Our target is the ribosomal silencing factor RsfS from Anaplasma marginale.

Target sequence: MFGGFSVPGYTELKDSVVAVLDEHSASDIVVLDVAGRCQLTEHMIIASGNSSTHVKSLVEHIKKKVSKSGKVLVEGLRDGNWVVISMEGVIVHIFRPEVRSYYRLEELWSHSSRESAQCAGA

Starting minibinder: NPNLSPAFIFFALQSLKVKFKYLGKEISKRLKKAEKAVKDFKENPGSEEAYKKAEKAIQELLEELEELQQ

Co-folded model of the target and the binder:
């Protein structure tokens, strides 16, 4: 059961979210398996939408896909520039490309294992 | 080095906001302090004082999260 970090059920949830993002043309999708290194979650998923409307649409499709899997909370939906979704074992960040550039966020995941260590913080 | 990068500070705040909400916890004072400190740093990116305040506020939230999940 313990392959190191994650509970098997959360991997399926993570994969479902990635599939939705891919199906609906999200760009620059990054998946970080951070179990055991990050208090926030076991999987982080990062993606971009090309407009605020596209970002909001991605969020709606994710919510529909995972609605039967449990509790889902969303932050930042109003303006659609940087939306964060929390579900059990998974956190999803969806932003406009200019948010990545403005905050230089690519530095966090240019190498997945290094960024996972920084995400753990504590 | 234990210092958190500016990019991580911004990223961590957004993640922490949704995570505390997901856990159904009222973390109002520390979360609000962190939001203000990160906002001040964003508006004054050259200020070492603003950076240190934002970094410390994020570290305190990460510690609180760890305690809540024990």
């Amino acid at each position: 059961m313990f392959g190191g970090f994650s509970v098997p059920g959360y991997t399926e949830l993570k994969d479902s979210v990635v599939a939705v993002l891919d199906e609906h043309s999200a760009s620059d999708i990054v998946v970080l398996d951070v179990a055991g290194r990050c208090q926030l979650t076991e999987h982080m998923i990062i993606a971009s939408g090309n407009s605020s409307t596209h970002v909001k649409s991605l969020v709606e499709h994710i919510k529909k896909k995972v609605s039967k899997s449990g509790k889902v909370l969303v932050e930042g939906l109003r303006d659609g520039n940087w939306v964060v979704i929390s579900m059990e074992g998974v956190i999803v960040h969806i932003f406009r490309p200019e948010v990545r550039s403005y905050y230089r966020l690519e530095e966090l995941w240019s190498h997945s294992s290094r960024e996972s260590a920084q995400c753990a913080g504590a | 080095n234990p210092n958190l990068s500016p990019a991580f500070i911004f990223f961590a705040l957004q993640s922490l906001k949704v995570k505390f909400k997901y856990l159904g916890k009222e973390i109002s004072k520390r979360l609000k302090k962190a939001e203000k400190a990160v906002k001040d740093f964003k508006e004054n990116p050259g200020s070492e004082e603003a950076y240190k305040k934002a970094e410390k506020a994020i570290q305190e939230l990460l510690e609180e999260l760890e305690e809540l999940q024990q």

Every structure and outcome here came from a computer prediction, not from an assay.

We began with S15A, under which binding was predicted to be impaired. In the binder's first helix, S15 had rested against target L40 and hydrogen-bonded to target H93. The alanine design had no reliable pose, so the missing hydroxyl may have mattered. We kept the starting design.

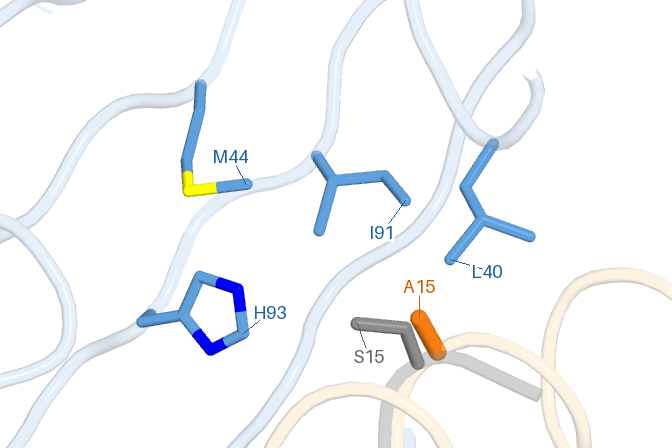
S15A beside target L40, M44, I91 and H93, with the old side chain gray, the new one orange and the target blue. Here and below, any dashes link polar atoms that lie close in one sampled model; some don't hold up in repeat predictions, and the text doesn't count them.

For Q14M, the predicted effect on binding was unfavorable. Glutamine had lain against target W82, and methionine touched V84 as well. Further along the helix, however, binder Y22 lost its hold on target K71 and S86, which may have outweighed the gains. Glutamine stayed.

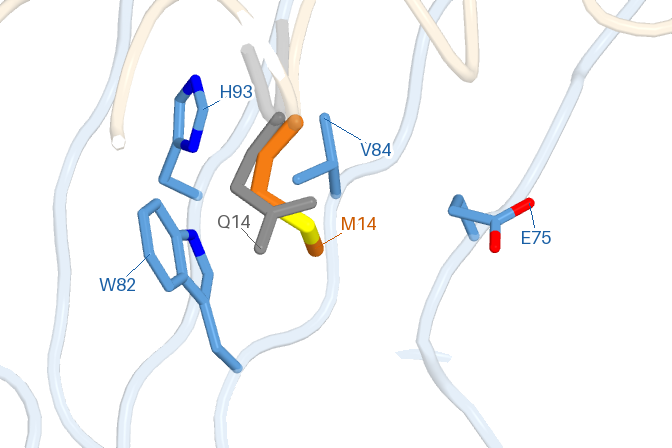
Q14M with target E75, W82, V84 and H93.

The S5A, F10N, L62Y design was modelled as affinity-reducing and was set aside. Binder S5, in the opening loop, and L62, in the third helix, had only grazed the target, whereas F10 had packed against target Y103. Losing that aromatic pairing was a plausible cost, but without a dependable pose we could not separate the mutations.

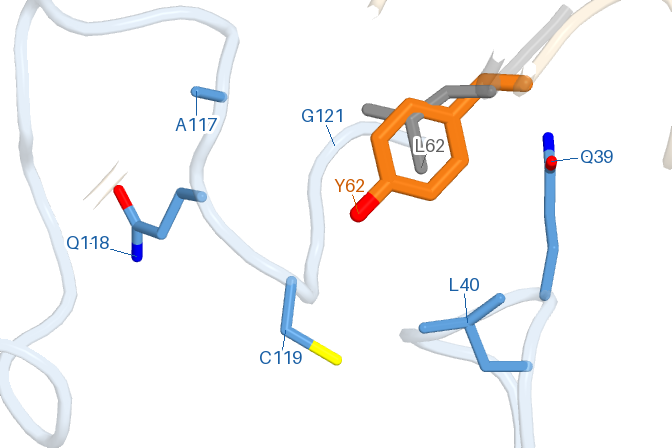
L62Y near target Q39, L40, Q118 and C119.

Next came L16A with K19F, and the computed outcome was a steep decline in binding. Both binder residues had leaned on target L40, and K19 had hydrogen-bonded to its backbone. Alanine shortens the reach, and phenylalanine has no side-chain donor, so either could have loosened this patch. No trustworthy pose emerged, and we kept neither.

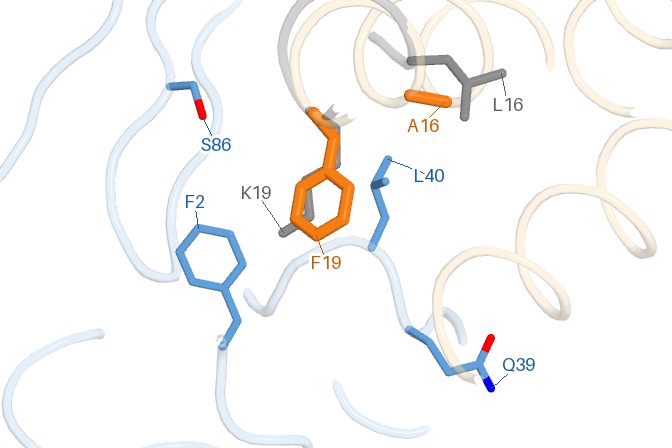
K19F and L16A with target F2, Q39, L40 and S86.

Under A7I and F8Q, predicted binding was severely impaired, and the pose was uncertain. Binder A7 had sat against target L105 and L108, and F8 against L108, Q118 and C119. Isoleucine may have crowded a small space, or glutamine may have covered the hydrophobic surface poorly. Both were dropped.

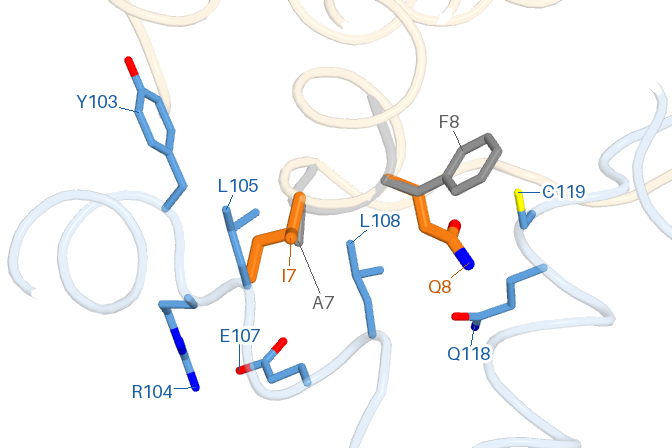
A7I and F8Q laid onto the earlier design's pose, near target L105, L108, Q118 and C119.

With V18H, the computed effect was strongly unfavorable for binding. Binder V18 had nestled against the target's strands at L73, E75, V84 and S86. Histidine is larger and more polar, and perhaps did not fit there, since the complex could no longer be placed reliably. Valine stayed.

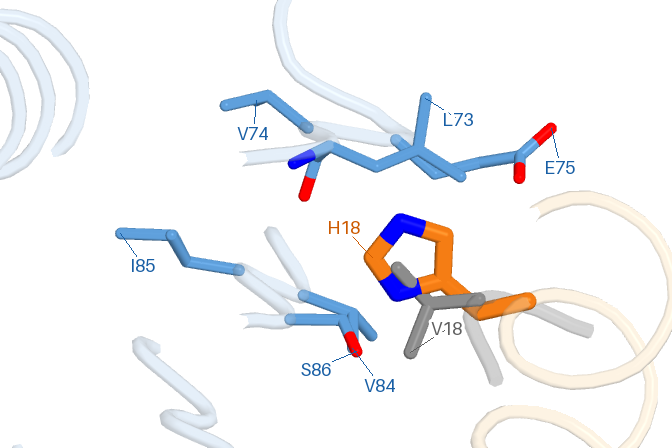
V18H facing target L73, E75, V84 and S86.

The F8N, G24E design was predicted to reduce affinity sharply, and it too was discarded without a clear pose. Binder G24, in a loop, had only brushed target K71. Again the F8 ring on target L108 had given way to a polar amide, although losing glycine's flexibility could also have contributed.

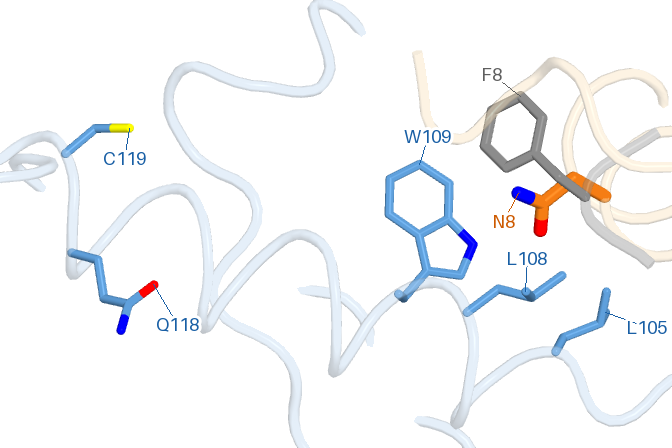
F8N near target L108, W109, Q118 and C119.

Then we had V18L, and the modelled outcome was a large decline in binding. Leucine kept the hydrophobic character of the valine on the target's strands, yet gave no credible pose. Taken with histidine, this suggested that there was little room for anything larger than valine, which we retained.

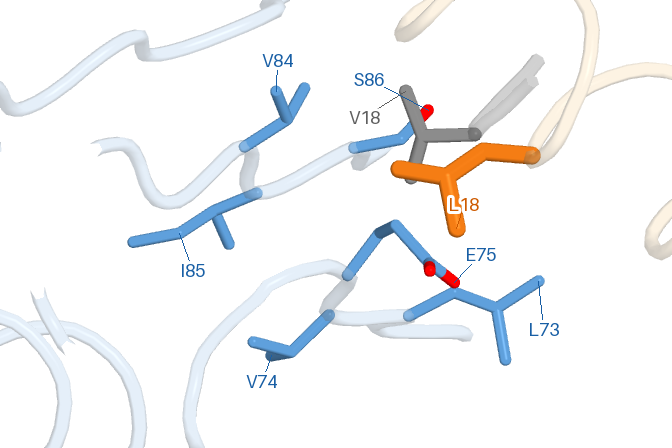
V18L facing target L73, E75, V84 and S86.

Binding under Y22A was expected to be impaired. At the end of the binder's first helix, Y22 had packed against target K71, S86 and M87 and hydrogen-bonded to the backbone of E88. Alanine merely skimmed K71 and L73. The ring and its hydroxyl apparently anchored this end, and tyrosine stayed.

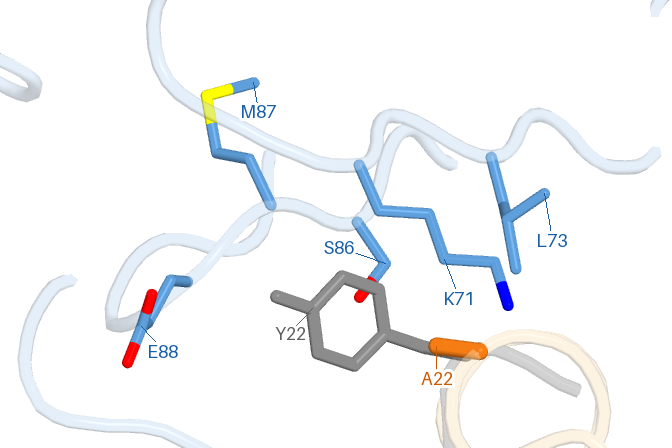
Y22A with target K71, L73, S86, M87 and E88.

For A7S, K42H and L62F together, the predicted effect was strongly favorable for binding. Serine kept alanine's contact with target L108 and added hydrogen bonds to the backbone of Y103 and R104, as a small hydroxyl-bearing side chain can. In the binder's second helix, H42 hydrogen-bonded to and packed against target Y102, where lysine had engaged Y103. And while L62 had hardly reached target Q39, F62 settled against Q39, L40 and C119. Any of these could have helped, so none earned the credit alone. This became the best design so far.

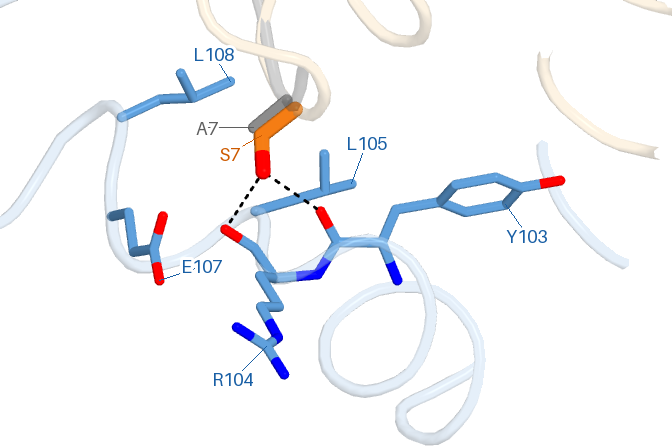
A7S beside target Y103, R104, L105, E107 and L108.

On that new background, P2Y with F62M was modelled as greatly affinity-reducing, with no settled pose. Binder P2 had made no lasting target contact, while F62 had covered target L40 and C119. A flexible methionine may have replaced the flat ring poorly, though the loop mutation could not be excluded. Neither was kept.

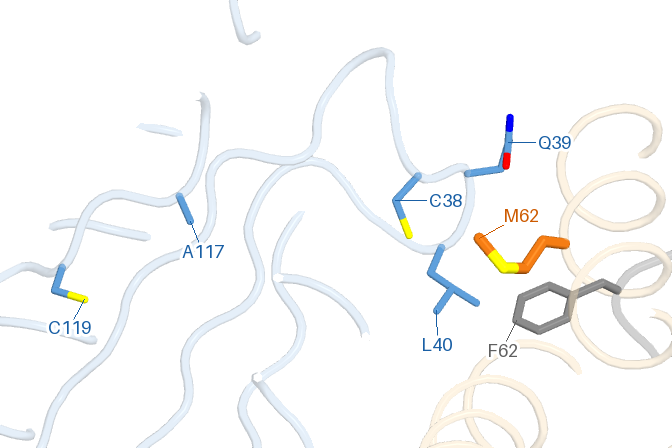
F62M near target C38, Q39, L40, A117 and C119.

We turned to V18A, for which the computed outcome was a steep decline in binding. By now binder V18 touched target L73 through E75 and V84 through S86. Alanine would cover less of those strands, and its pose was unreliable. The best design so far was unchanged.

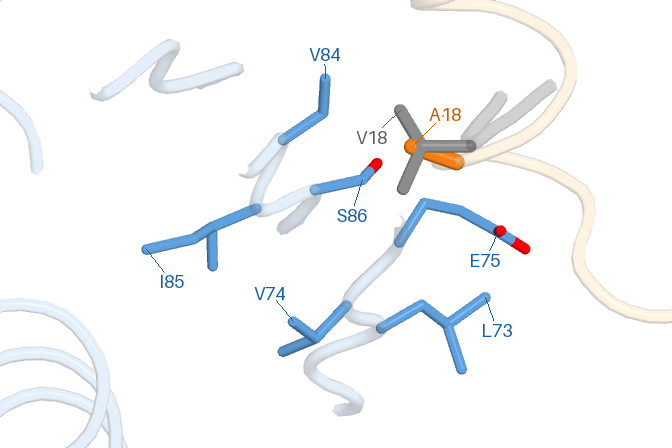
V18A facing target L73, V74, E75, V84, I85 and S86.

Under V18A combined with I27D, predicted binding was improved. Alanine packed only against target V84 and made a backbone hydrogen bond to S86, while binder Y22 regained its bond to the backbone of target E88. Position 27, in a binder loop, had no steady target contact before or after.

Notice that the same alanine had just fared badly alone, so lost packing could not be the whole story at position 18. The aspartate made the difference, perhaps by altering the loop, but its contacts offered no explanation. Both mutations were carried forward.

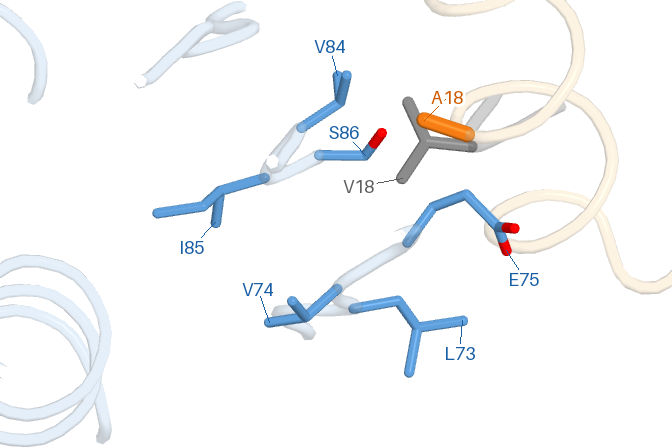
V18A, in the design that also carried I27D, facing target L73, E75, V84 and S86.

For E35K, the computed effect was favorable for binding. Neither glutamate nor lysine, in the binder's second helix, held any steady contact with the target. Elsewhere, binder K21 picked up packing on target L73 and binder Y22 on target E88, while binder A18 lost its backbone hydrogen bond. The charge reversal presumably acted indirectly, and it joined the best design so far.

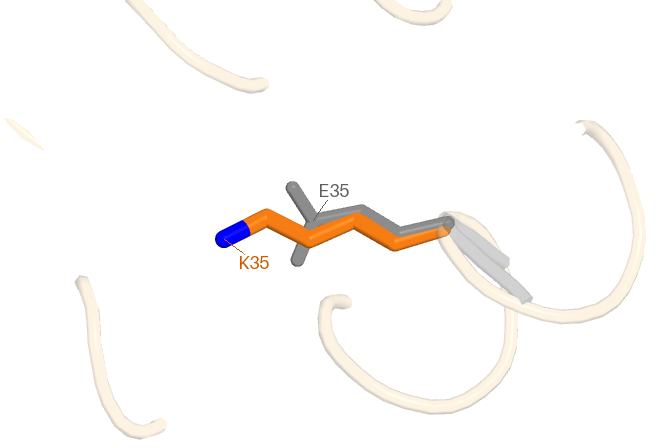
E35K, with no target residue close enough to be drawn.

The S7T, F11M design was predicted to reduce affinity substantially. Threonine kept serine's bond to the backbone of target Y103 but lost the one to R104. Binder F11 had lain among target M44, I46, H93, L108 and W109; methionine gave up M44 and W109 and reached toward W82 and L105. The ring probably filled this hydrophobic site better, but either mutation could have been responsible, and both were dropped.

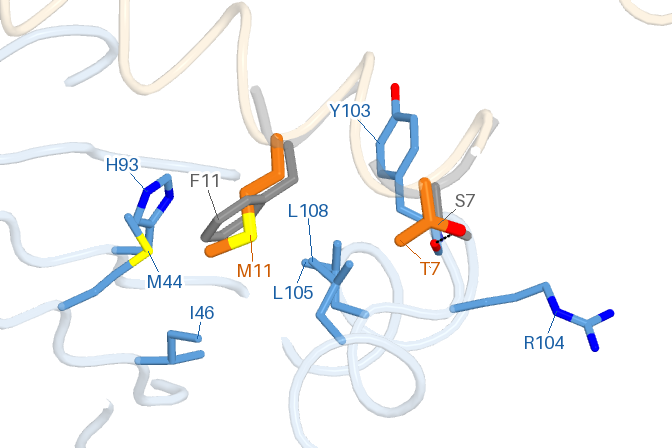
F11M and S7T with target M44, I46, H93, Y103, R104 and L108.

Next was Q14I, and the modelled outcome was a large decline in binding. Isoleucine packed against target W82 just as glutamine had, so the local contacts did not explain the loss. With methionine also faring worse, the polar amide seemed to suit this position better than a hydrophobic group. Glutamine remained.

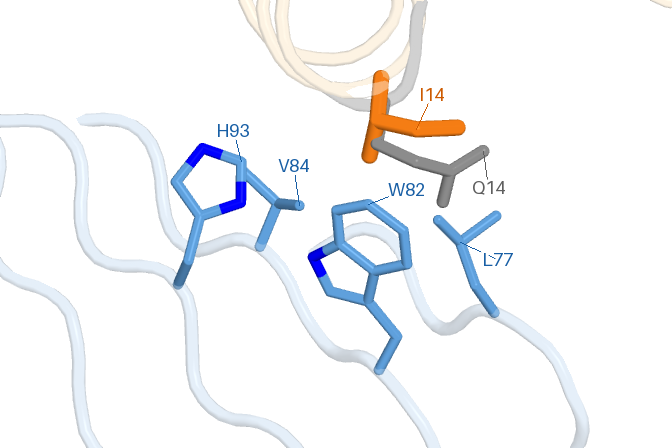
Q14I with target L77, W82, V84 and H93.

Binding under P2N and F62L was expected to be impaired. In the best design so far, binder P2 touched target A122, and F62 lay against target L40 and the tail from C119 to G121. Asparagine only grazed target R114, and leucine only Q39 and C119. Both mutations thus thinned the contact with the tail, a plausible cause, and neither was kept.

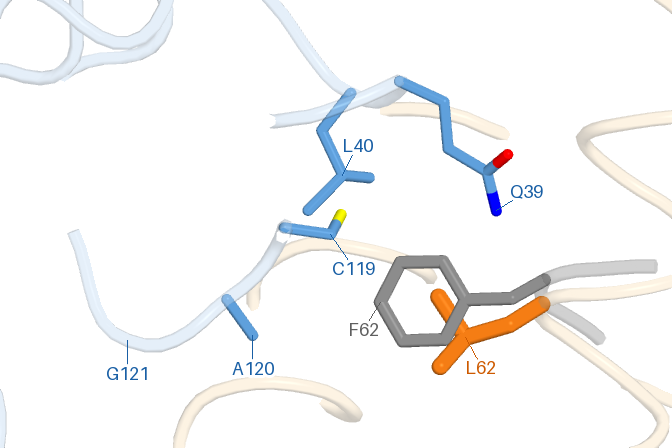
F62L with target Q39, L40, C119, A120 and G121.

For A18V, H42R and F62M together, the predicted effect was strongly unfavorable for binding. Valine restored broad contact with the target's strands, but binder K17 lost its salt bridge to target E75. Arginine traded the hydrogen bond to target Y102 for packing on Y103, and methionine let go of target L40 and the tail. Those losses may have outweighed the extra packing, and we discarded the set.

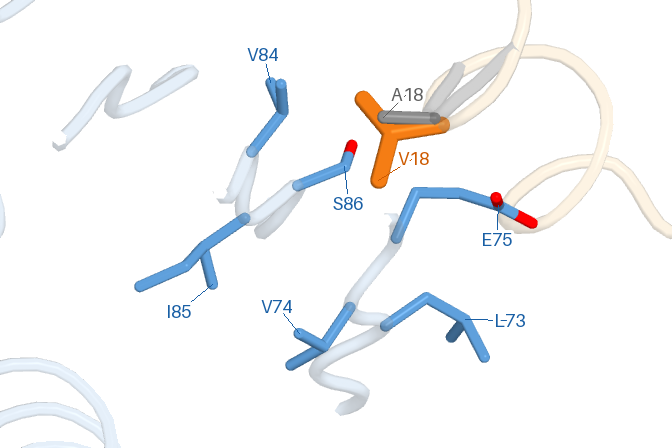
A18V facing target V74, E75, V84, I85 and S86.

The P2F, F8K, Q14M design was modelled as greatly affinity-reducing and was not retained. It replaced the binder residues touching target A122, L108 and W82, and produced no dependable pose. A charged lysine on the hydrophobic L108 surface was one suspect, but Q14M had already fared worse alone.

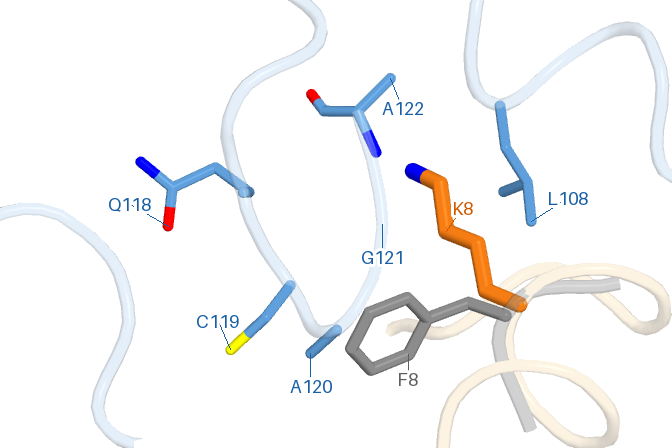
F8K near target L108 and Q118 through A122.

The best design overall therefore carried A7S, V18A, I27D, E35K, K42H and L62F. It had a confidently modelled interface and was predicted to bind far better than the starting design.

Final sequence: NPNLSPSFIFFALQSLKAKFKYLGKEDSKRLKKAKKAVKDFHENPGSEEAYKKAEKAIQELFEELEELQQ

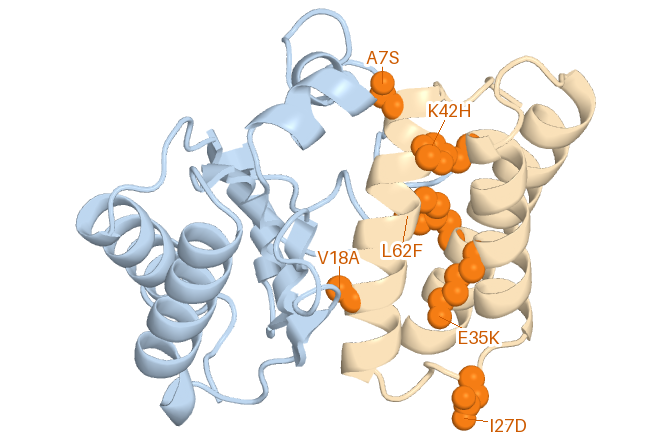
The whole final complex, with the target pale blue, the binder pale orange and the side chains that differ from the start as orange spheres.

So what does this target want? The predictions favor a helix with aromatic anchors: binder F8 on target L108 and C119, F11 among target M44, I46 and W109, and Y22 against target K71 and S86 through E88. Among these, only Y22 was tested alone. Between them, the predictions favor a hydroxyl at binder 15 for target H93, glutamine at 14 beside target W82, and a small side chain at 18: valine, or alanine when accompanied by D27.

Around that core, the best design kept binder L16 and K19 on target L40, F10 on target Y103, and lysines at 17 and 21 paired with target E75. Binder S7 for the target backbone, H42 for target Y102 and F62 for target L40 and the tail were favored as a group. D27 and K35 helped in the predictions without steady target contact.

The predictions argue against enlarging position 18, making 14 hydrophobic, or trimming 15 or 22 to alanine. More tentatively, since these mutations always came with others, they argue against polar residues at 8 and aliphatic replacements for the rings at 11 and 62.